# A nanobody against the helix and strand surface of adenosylcobinamide kinase

The surface this nanobody covers on Aerococcus adenosylcobinamide kinase brings together the two ends of the target sequence: a loop and helix from near the N terminus, and a strand and loop from the C terminus. All structures and effects on binding described here are computed, and none has been tested by experiment.

Target sequence: MGKIILISGAAKSGKTQLAEEMALASSAKRLCYIATQANQHTDQEMQRRILAHQAKRSERFDTVERFKDLPGWIASQSYDGYLLDCVTLWLTNLFFAYLEKQGTAAEAFDQKIANLKAEEIRAISDYFQQEVADLLLAAQETSASLWLVTNETGWGVTPPSQLGRLFVDFYGQVNQQLAAASDEVYLAIMGLKNR

Starting nanobody: DVQLVESGGGLVQPGGSLRLSCAASGFTVSSYEMSWFRQAPGKEREFIGAIVPGIFLQYYAVSEKGRFTISRDNSKNTLYLQMNSLRPEDTAVYYCAAAEKPAFTNSAGAWDYWGQGTLVTVSS

Here is the predicted structure of the unmutated complex.
């Protein structure tokens, strides 16, 4: 039976490295590293980025770049475990894809975001919470473990823009949802050498 | 023989600080994954945090909220737990543990070697 493991930390905290080591130490034999980047590069640039990710990881990991329909994609796969790097970027990419699907052109994102009404903000929050719930269900139904890497929001500053404030709230809600649903929750810290 | 011996426990006032030591013999502390657990009266052992072998990467239960810090001194073959802002709820027997094959988990059953523990009492 797979586990849901949440690892948070600041930038350069070693959180991705820790998640990778945990997955390698587990009983999961076939692992997939999911980079939640939006795929907007040329074929050559994409191949170079995939090779760079794979060079940093054990041979037990396959690497994909994907943020759309992760629950459906995971449900169609046979990996024993997934490392999602990272939740913050996944939600960011989902947000902009959501606006495009609602008919907002990329050139109008800033204006749309500035004019979002409370009802619209709630709908986006509900969409995120549903995507998270579906992700967790897909892992559970396929008996796969899931290592989720996320940022520790309490370590950053509150952004001054409307977009920044919205993302702090969305990430906080999702982080609470993930922490409540996870089997193990950790804070990663890269320490200094003891003198 | 692998041995772990904790020391540095005692009575401390709320808000105080304490540093626990775990002297290791029979292995090099930098080559094993090392951790701290605690057990309050009537409760199961609770994971505090661990330090990864060979590097300074650490991970902690989020409940500690940065009050506790794990470190090691390879020249003394000793693991430390620095505890700050102590509360009465921190009263427990504190154990260090080690794993030959890194455990990478908060589950006590995955750790190979344990010390006898040192009692910390936080009281006015």

Numbering runs sequentially along each chain, without an antibody scheme. In the starting model, binder Phe56, Gln58 and Tyr60 form backbone hydrogen bonds with target Gly191, Ile189 and Leu187, respectively, much as neighboring strands do in a sheet. Binder Leu57 and Tyr59 bridge the target's helix and strand, while framework Phe47 and Val62 rest on the strand. In CDR3, Phe104 lies on the helix, and Thr105 hydrogen-bonds to target Glu184.

Each mutant is made from the best design so far, the baseline, and compared with it.

## N106G

With N106G, the predicted affinity of the binder for the target rises. Asn106, in CDR3, lies against target Glu184 and Tyr186 and makes a backbone hydrogen bond to the tyrosine. Glycine gives up the packing but keeps the bond, so its backbone freedom may be worth more than the asparagine's contacts. This mutant becomes the baseline.

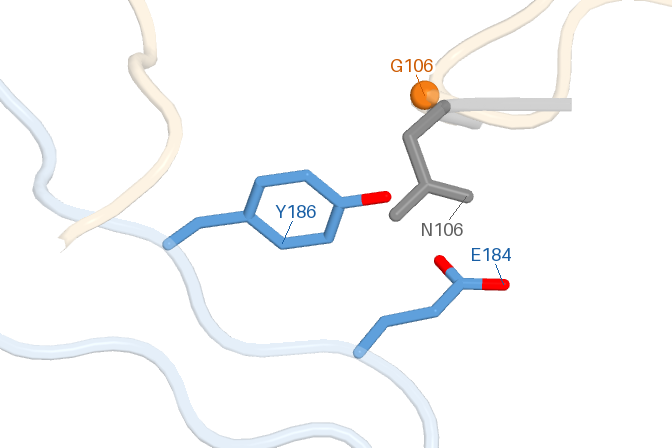
N106G beside target Glu184 and Tyr186, with the old side chain in gray, the new residue in orange and target residues in blue. Each close-up shows one of several predicted models, with close polar atoms joined by dashes; a bond that most other predictions lack is treated as absent in the text.

## A103F

Consider A103F: relative to the baseline, modeled affinity is sharply lowered. Ala103 in CDR3 only grazes target Ala25. With phenylalanine, the nanobody adopts a different pose, setting the ring against target Cys86, Thr88, Leu89 and Asn151. The original arrangement may have no comfortable place for so large a group.

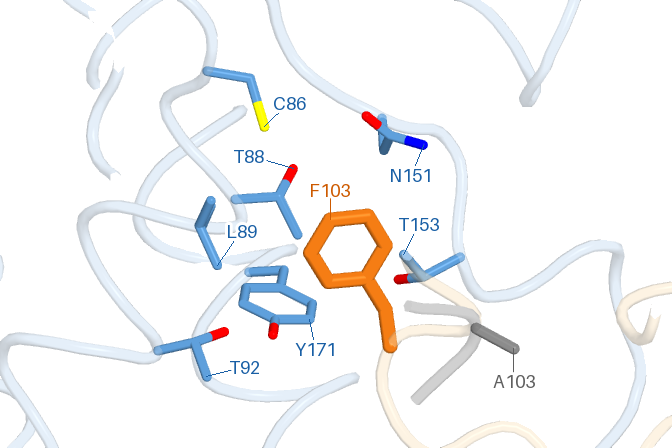
A103F, with the old binder laid onto the new pose near target Cys86, Thr88, Leu89 and Asn151.

## F104H

The F104H mutant is predicted to bind about as strongly as the baseline. Binder Phe104 covers Leu18, Glu21, Met22 and Ala25 on the target helix. The smaller, more polar histidine retains all but Leu18, which suggests that this particular contact is dispensable. The baseline keeps phenylalanine.

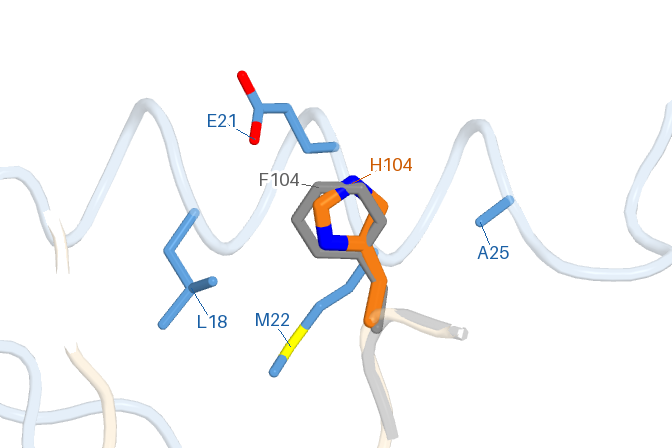
F104H against target Leu18, Glu21, Met22 and Ala25.

## L57F

With L57F, computed affinity falls steeply. Leu57 in CDR2 nestles among target Gly14, Gln17, Leu18 and Met190, where the two segments of the site meet. The mutant cannot be placed reliably on the target. Phenylalanine is also hydrophobic, so the likelier difficulty is fitting a broad, rigid ring where a branched chain sits.

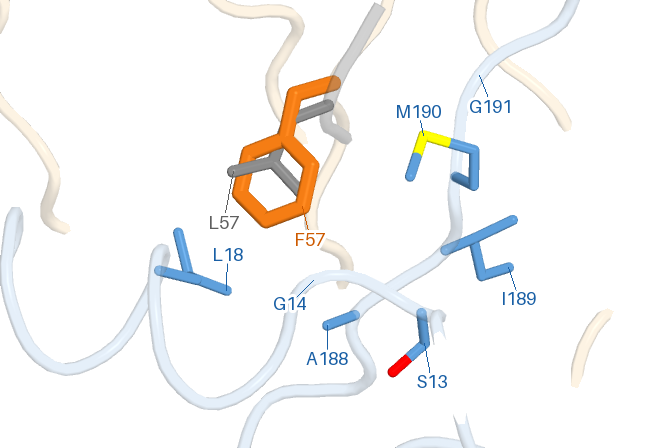
L57F among target residues including Gly14, Leu18, Ile189 and Met190.

## G106P

Take G106P, which leaves expected affinity far below the baseline. Binder Gly106 engages target Tyr186 through its backbone, and with proline no dependable pose emerges. Proline restricts backbone rotation and lacks an amide hydrogen, either of which could upset this part of CDR3.

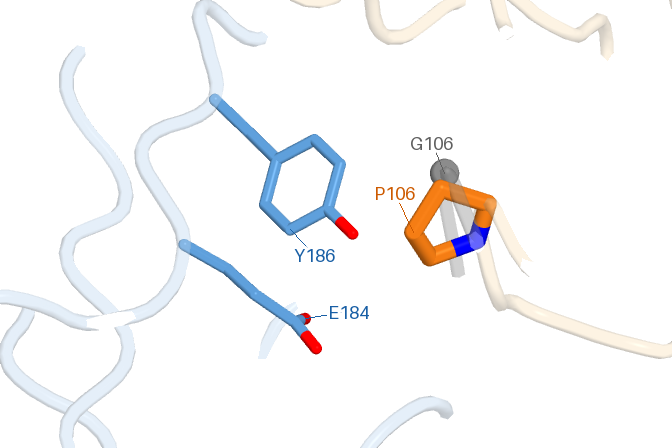
G106P near target Glu184 and Tyr186.

## L57W

For L57W, the prediction is much weaker binding than the baseline. The leucine's fit against target Gly14, Gln17, Leu18 and Met190 gives way to a complex of uncertain geometry. Tryptophan is bulkier still than phenylalanine, supporting the idea that space at this junction is limited.

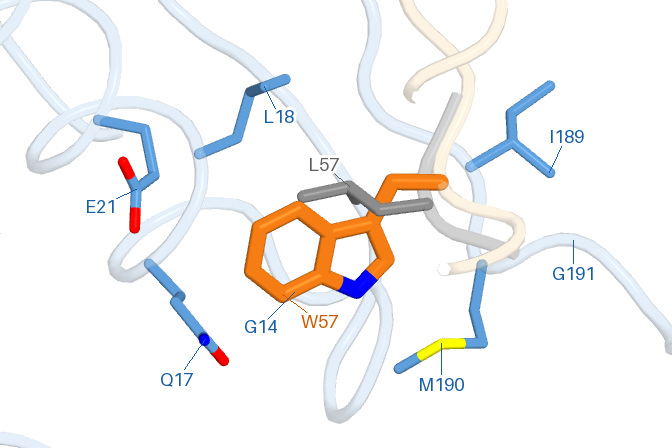
L57W with target Gly14, Gln17, Leu18, Glu21 and Met190.

## F56H

With F56H, predicted affinity stays about where it was. Phe56 in CDR2 lies along target Gly191, Leu192 and Lys193. Histidine loses Leu192 but preserves the other packing and the backbone hydrogen bond to Gly191. The main chain may matter more here than a hydrophobic ring does. The replacement is not carried forward.

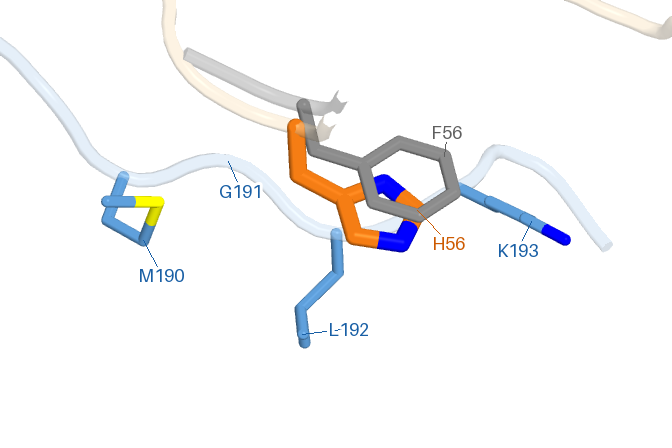
F56H alongside target Met190, Gly191, Leu192 and Lys193.

## F104P

Consider F104P: modeled affinity drops far below the baseline. Whereas phenylalanine spreads over target Leu18, Glu21, Met22 and Ala25, the proline mutant has no well-defined placement. Since histidine is tolerated, the trouble plausibly lies in proline's constraint on the CDR3 backbone, perhaps together with its short reach.

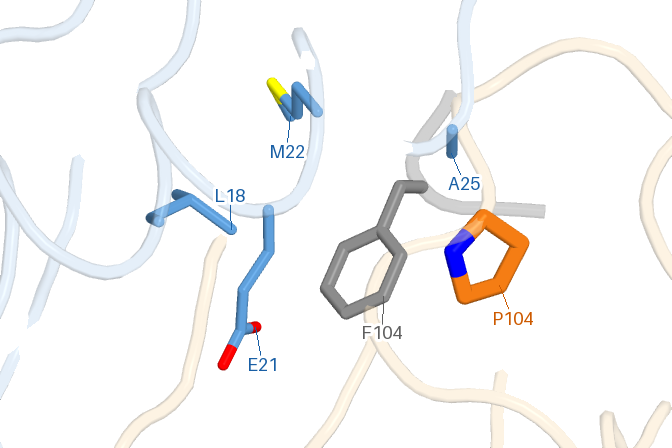
F104P with target Leu18, Glu21, Met22 and Ala25.

## G106F

The G106F mutant is expected to bind much less strongly than the baseline. Its pose is too uncertain to show whether glycine's backbone bond to target Tyr186 survives. A rigid ring close to the main chain may be hard to accommodate here, and it offers no polar partner to nearby target Glu184.

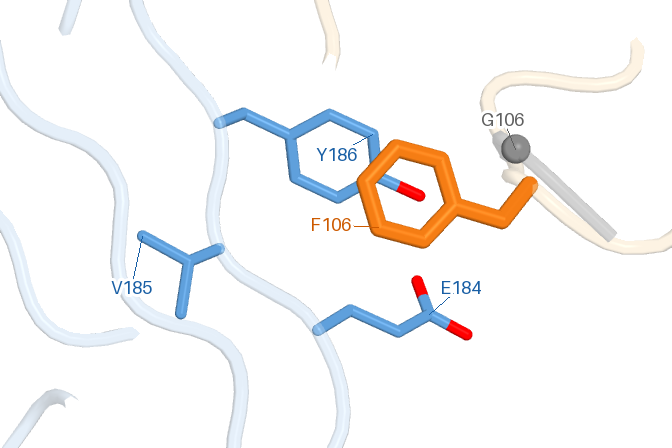
G106F beside target Glu184, Val185 and Tyr186.

## Y59V

With Y59V, predicted affinity falls a long way. Tyr59 in CDR2 touches both the target helix, at Leu18 and Met22, and the strand, at Tyr186. The valine mutant yields no trustworthy pose. Valine suits an extended backbone, but it is probably too short to span these surfaces.

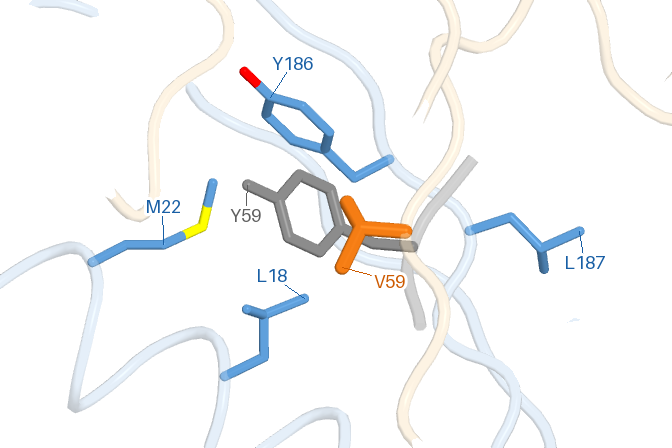
Y59V among target Leu18, Met22, Tyr186 and Leu187.

## G106R

Take G106R, for which computed affinity is essentially level with the baseline. Where glycine offers only a backbone bond, arginine lies against target Glu184 and Tyr186, forming a salt bridge with the first and a hydrogen bond with the second. Elsewhere, binder Val62 gains a backbone bond to target Val185, and binder Phe104 loses touch with target Ala25.

The new polar contacts may just repay the cost of putting a side chain here. Glycine stays in the baseline.

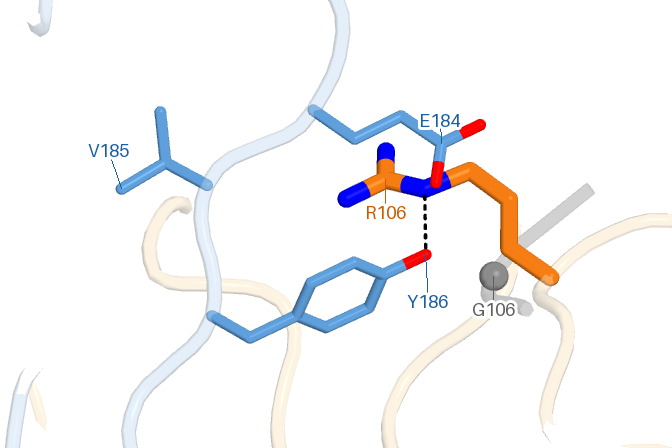
G106R with target Glu184, Val185 and Tyr186.

## L57Y

For L57Y, modeled binding is weaker than the baseline. The nanobody changes pose, trading the leucine's site around target Leu18 and Met190 for one where tyrosine contacts target Phe96, Phe109, Asp110, Ile113 and Leu163 and hydrogen-bonds to Asp110. The move is consistent with aromatic rings fitting poorly at the original junction.

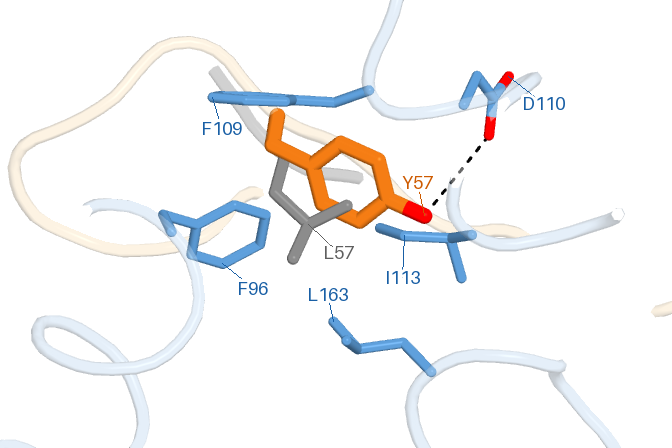
L57Y, with the old binder laid onto the new pose by target Phe96, Phe109, Asp110, Ile113 and Leu163.

## P102L

With P102L, expected affinity falls. Proline and leucine at this CDR3 position both merely brush target Ala25, so the contacts do not explain the loss. One possibility is that proline helps hold the loop in shape.

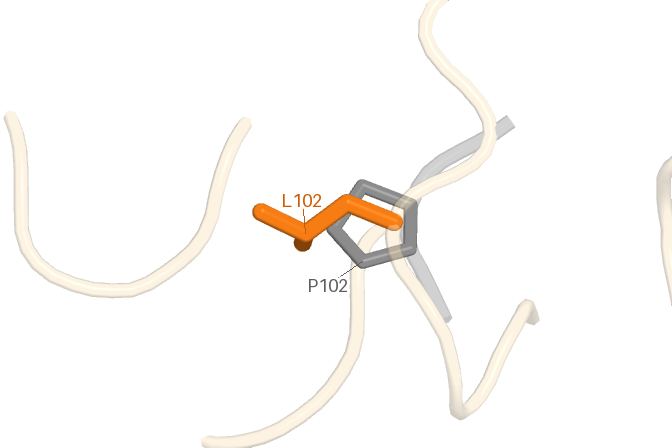
P102L, with no target residue close enough to be drawn.

## G106A

Consider G106A: predicted affinity is lowered relative to the baseline. Alanine keeps the backbone hydrogen bond to target Tyr186 and adds packing against that residue, so no lost contact accounts for the result. The series suggests that this position prefers glycine's flexibility or small size, with only arginine, among the side chains tried, earning back the cost.

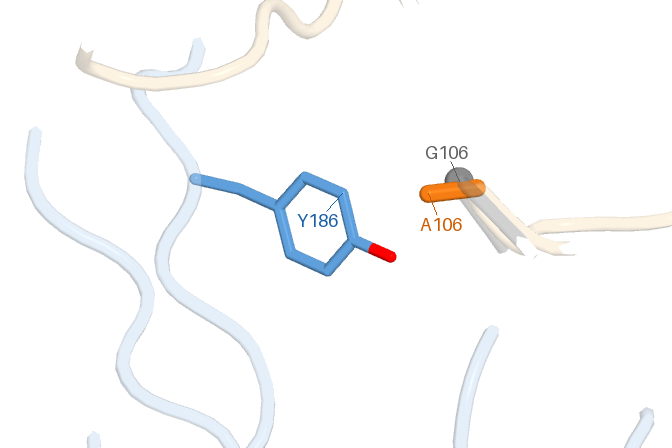
G106A next to target Tyr186.

## F104R

The F104R mutant is computed to bind about as well as the baseline. Arginine gives up target Leu18 but still lies along Glu21, Met22 and Ala25, adding a salt bridge to Glu21. In CDR2, Gln58 gains contact with target Gly191, while Phe56 loses target Leu192 and Leu57 loses target Met190. These gains and losses may roughly cancel, and phenylalanine is retained.

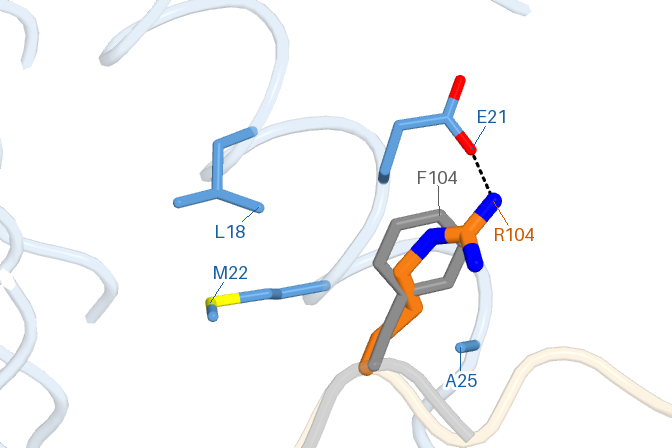
F104R against target Leu18, Glu21, Met22 and Ala25.

## I55N

With I55N, predicted affinity rises substantially. This CDR2 residue makes only glancing contact with target Gln17, before and after, so direct contacts do not explain the gain. Asparagine may suit the turn of the loop, or exposure to solvent, better than the hydrophobic, β-branched isoleucine. The baseline becomes I55N+N106G.

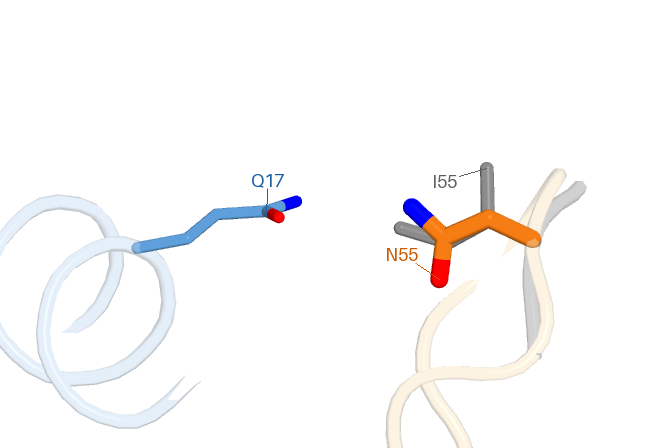
I55N near target Gln17.

## Q58I

Take Q58I, which lowers modeled affinity from the new baseline. Like glutamine, isoleucine at this CDR2 position pairs its backbone with target Ile189, and it also touches target Gly191. That added contact leaves the loss unexplained, though a flexible, polar side chain may simply sit better here. Glutamine is kept.

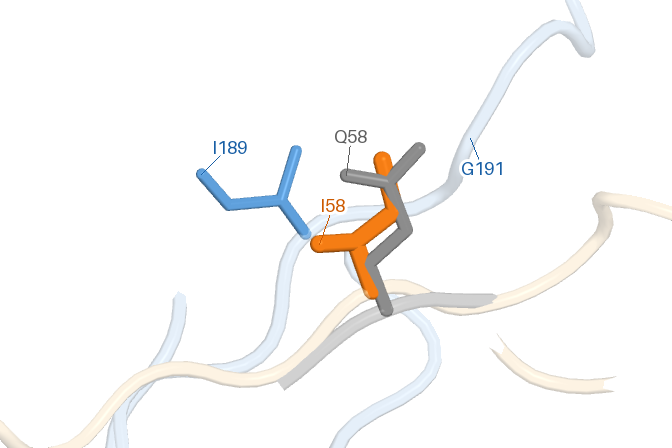
Q58I beside target Ile189 and Gly191.

## F56N

For F56N, the prediction is stronger binding than the baseline. Asparagine keeps the backbone hydrogen bond and packing with target Gly191 while shedding the ring's contacts with target Leu192 and Lys193. As with histidine, the backbone pairing appears to be what counts. The contacts do not show why asparagine improves on phenylalanine; it may favor the local loop shape, possibly helped by neighboring binder Asn55. The replacement is carried forward.

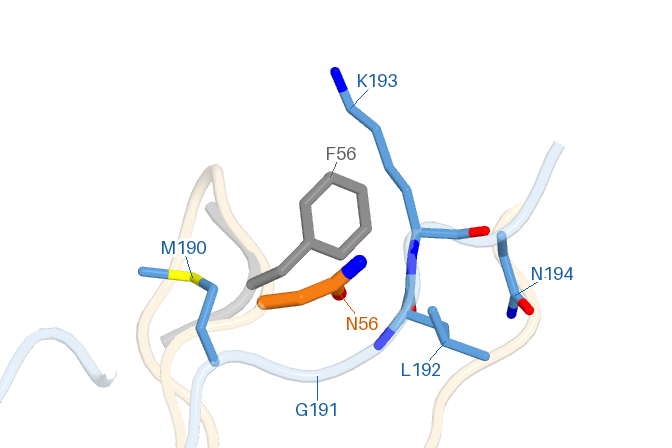
F56N alongside the target segment from Met190 to Asn194.

## I55N+F56N+N106G

The best design overall is I55N+F56N+N106G. It is predicted to bind far more strongly than the starting nanobody, and its interface is modeled with confidence.

Final nanobody: DVQLVESGGGLVQPGGSLRLSCAASGFTVSSYEMSWFRQAPGKEREFIGAIVPGNNLQYYAVSEKGRFTISRDNSKNTLYLQMNSLRPEDTAVYYCAAAEKPAFTGSAGAWDYWGQGTLVTVSS

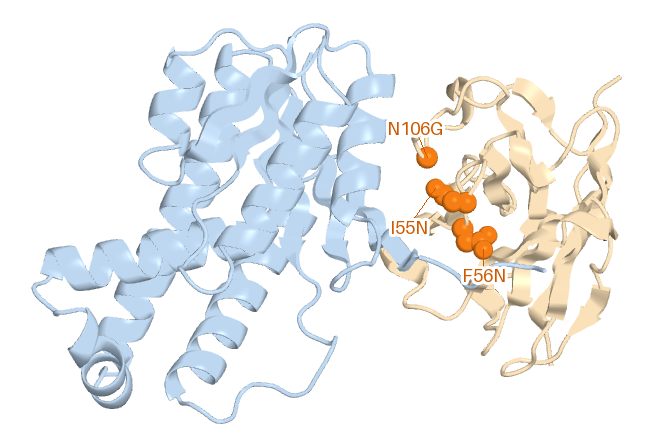
The whole final complex, with the target in pale blue, the binder in pale orange and the replacements I55N+F56N+N106G as orange spheres.

## What this target wants from a binder

The predictions favor a binder that pairs the backbone of positions 56, 58 and 60 with target Gly191, Ile189 and Leu187, then covers the adjoining hydrophobic surface with side chains of the right shape. Binder Leu57 fits beside target Leu18 and Met190, and binder Tyr59 reaches from the helix to target Tyr186. Framework Phe47 and Val62 add packing on the strand, although no mutant tests them.

Around this core, the models prefer asparagine at binder positions 55 and 56, glutamine over isoleucine at 58, and proline over leucine at 102. Position 104 appears to need a side chain that can lie along the helix, with phenylalanine, histidine and arginine serving about equally. At 106, glycine is favored, matched only by an arginine that reaches target Glu184.

The predictions argue against aromatic rings at binder position 57, shortening 59 to valine, phenylalanine at 103 or 106, and proline at 104 or 106. Extra contact alone is a poor guide on this surface, since every retained replacement improves predicted binding with a smaller or more polar residue that adds no contact of its own.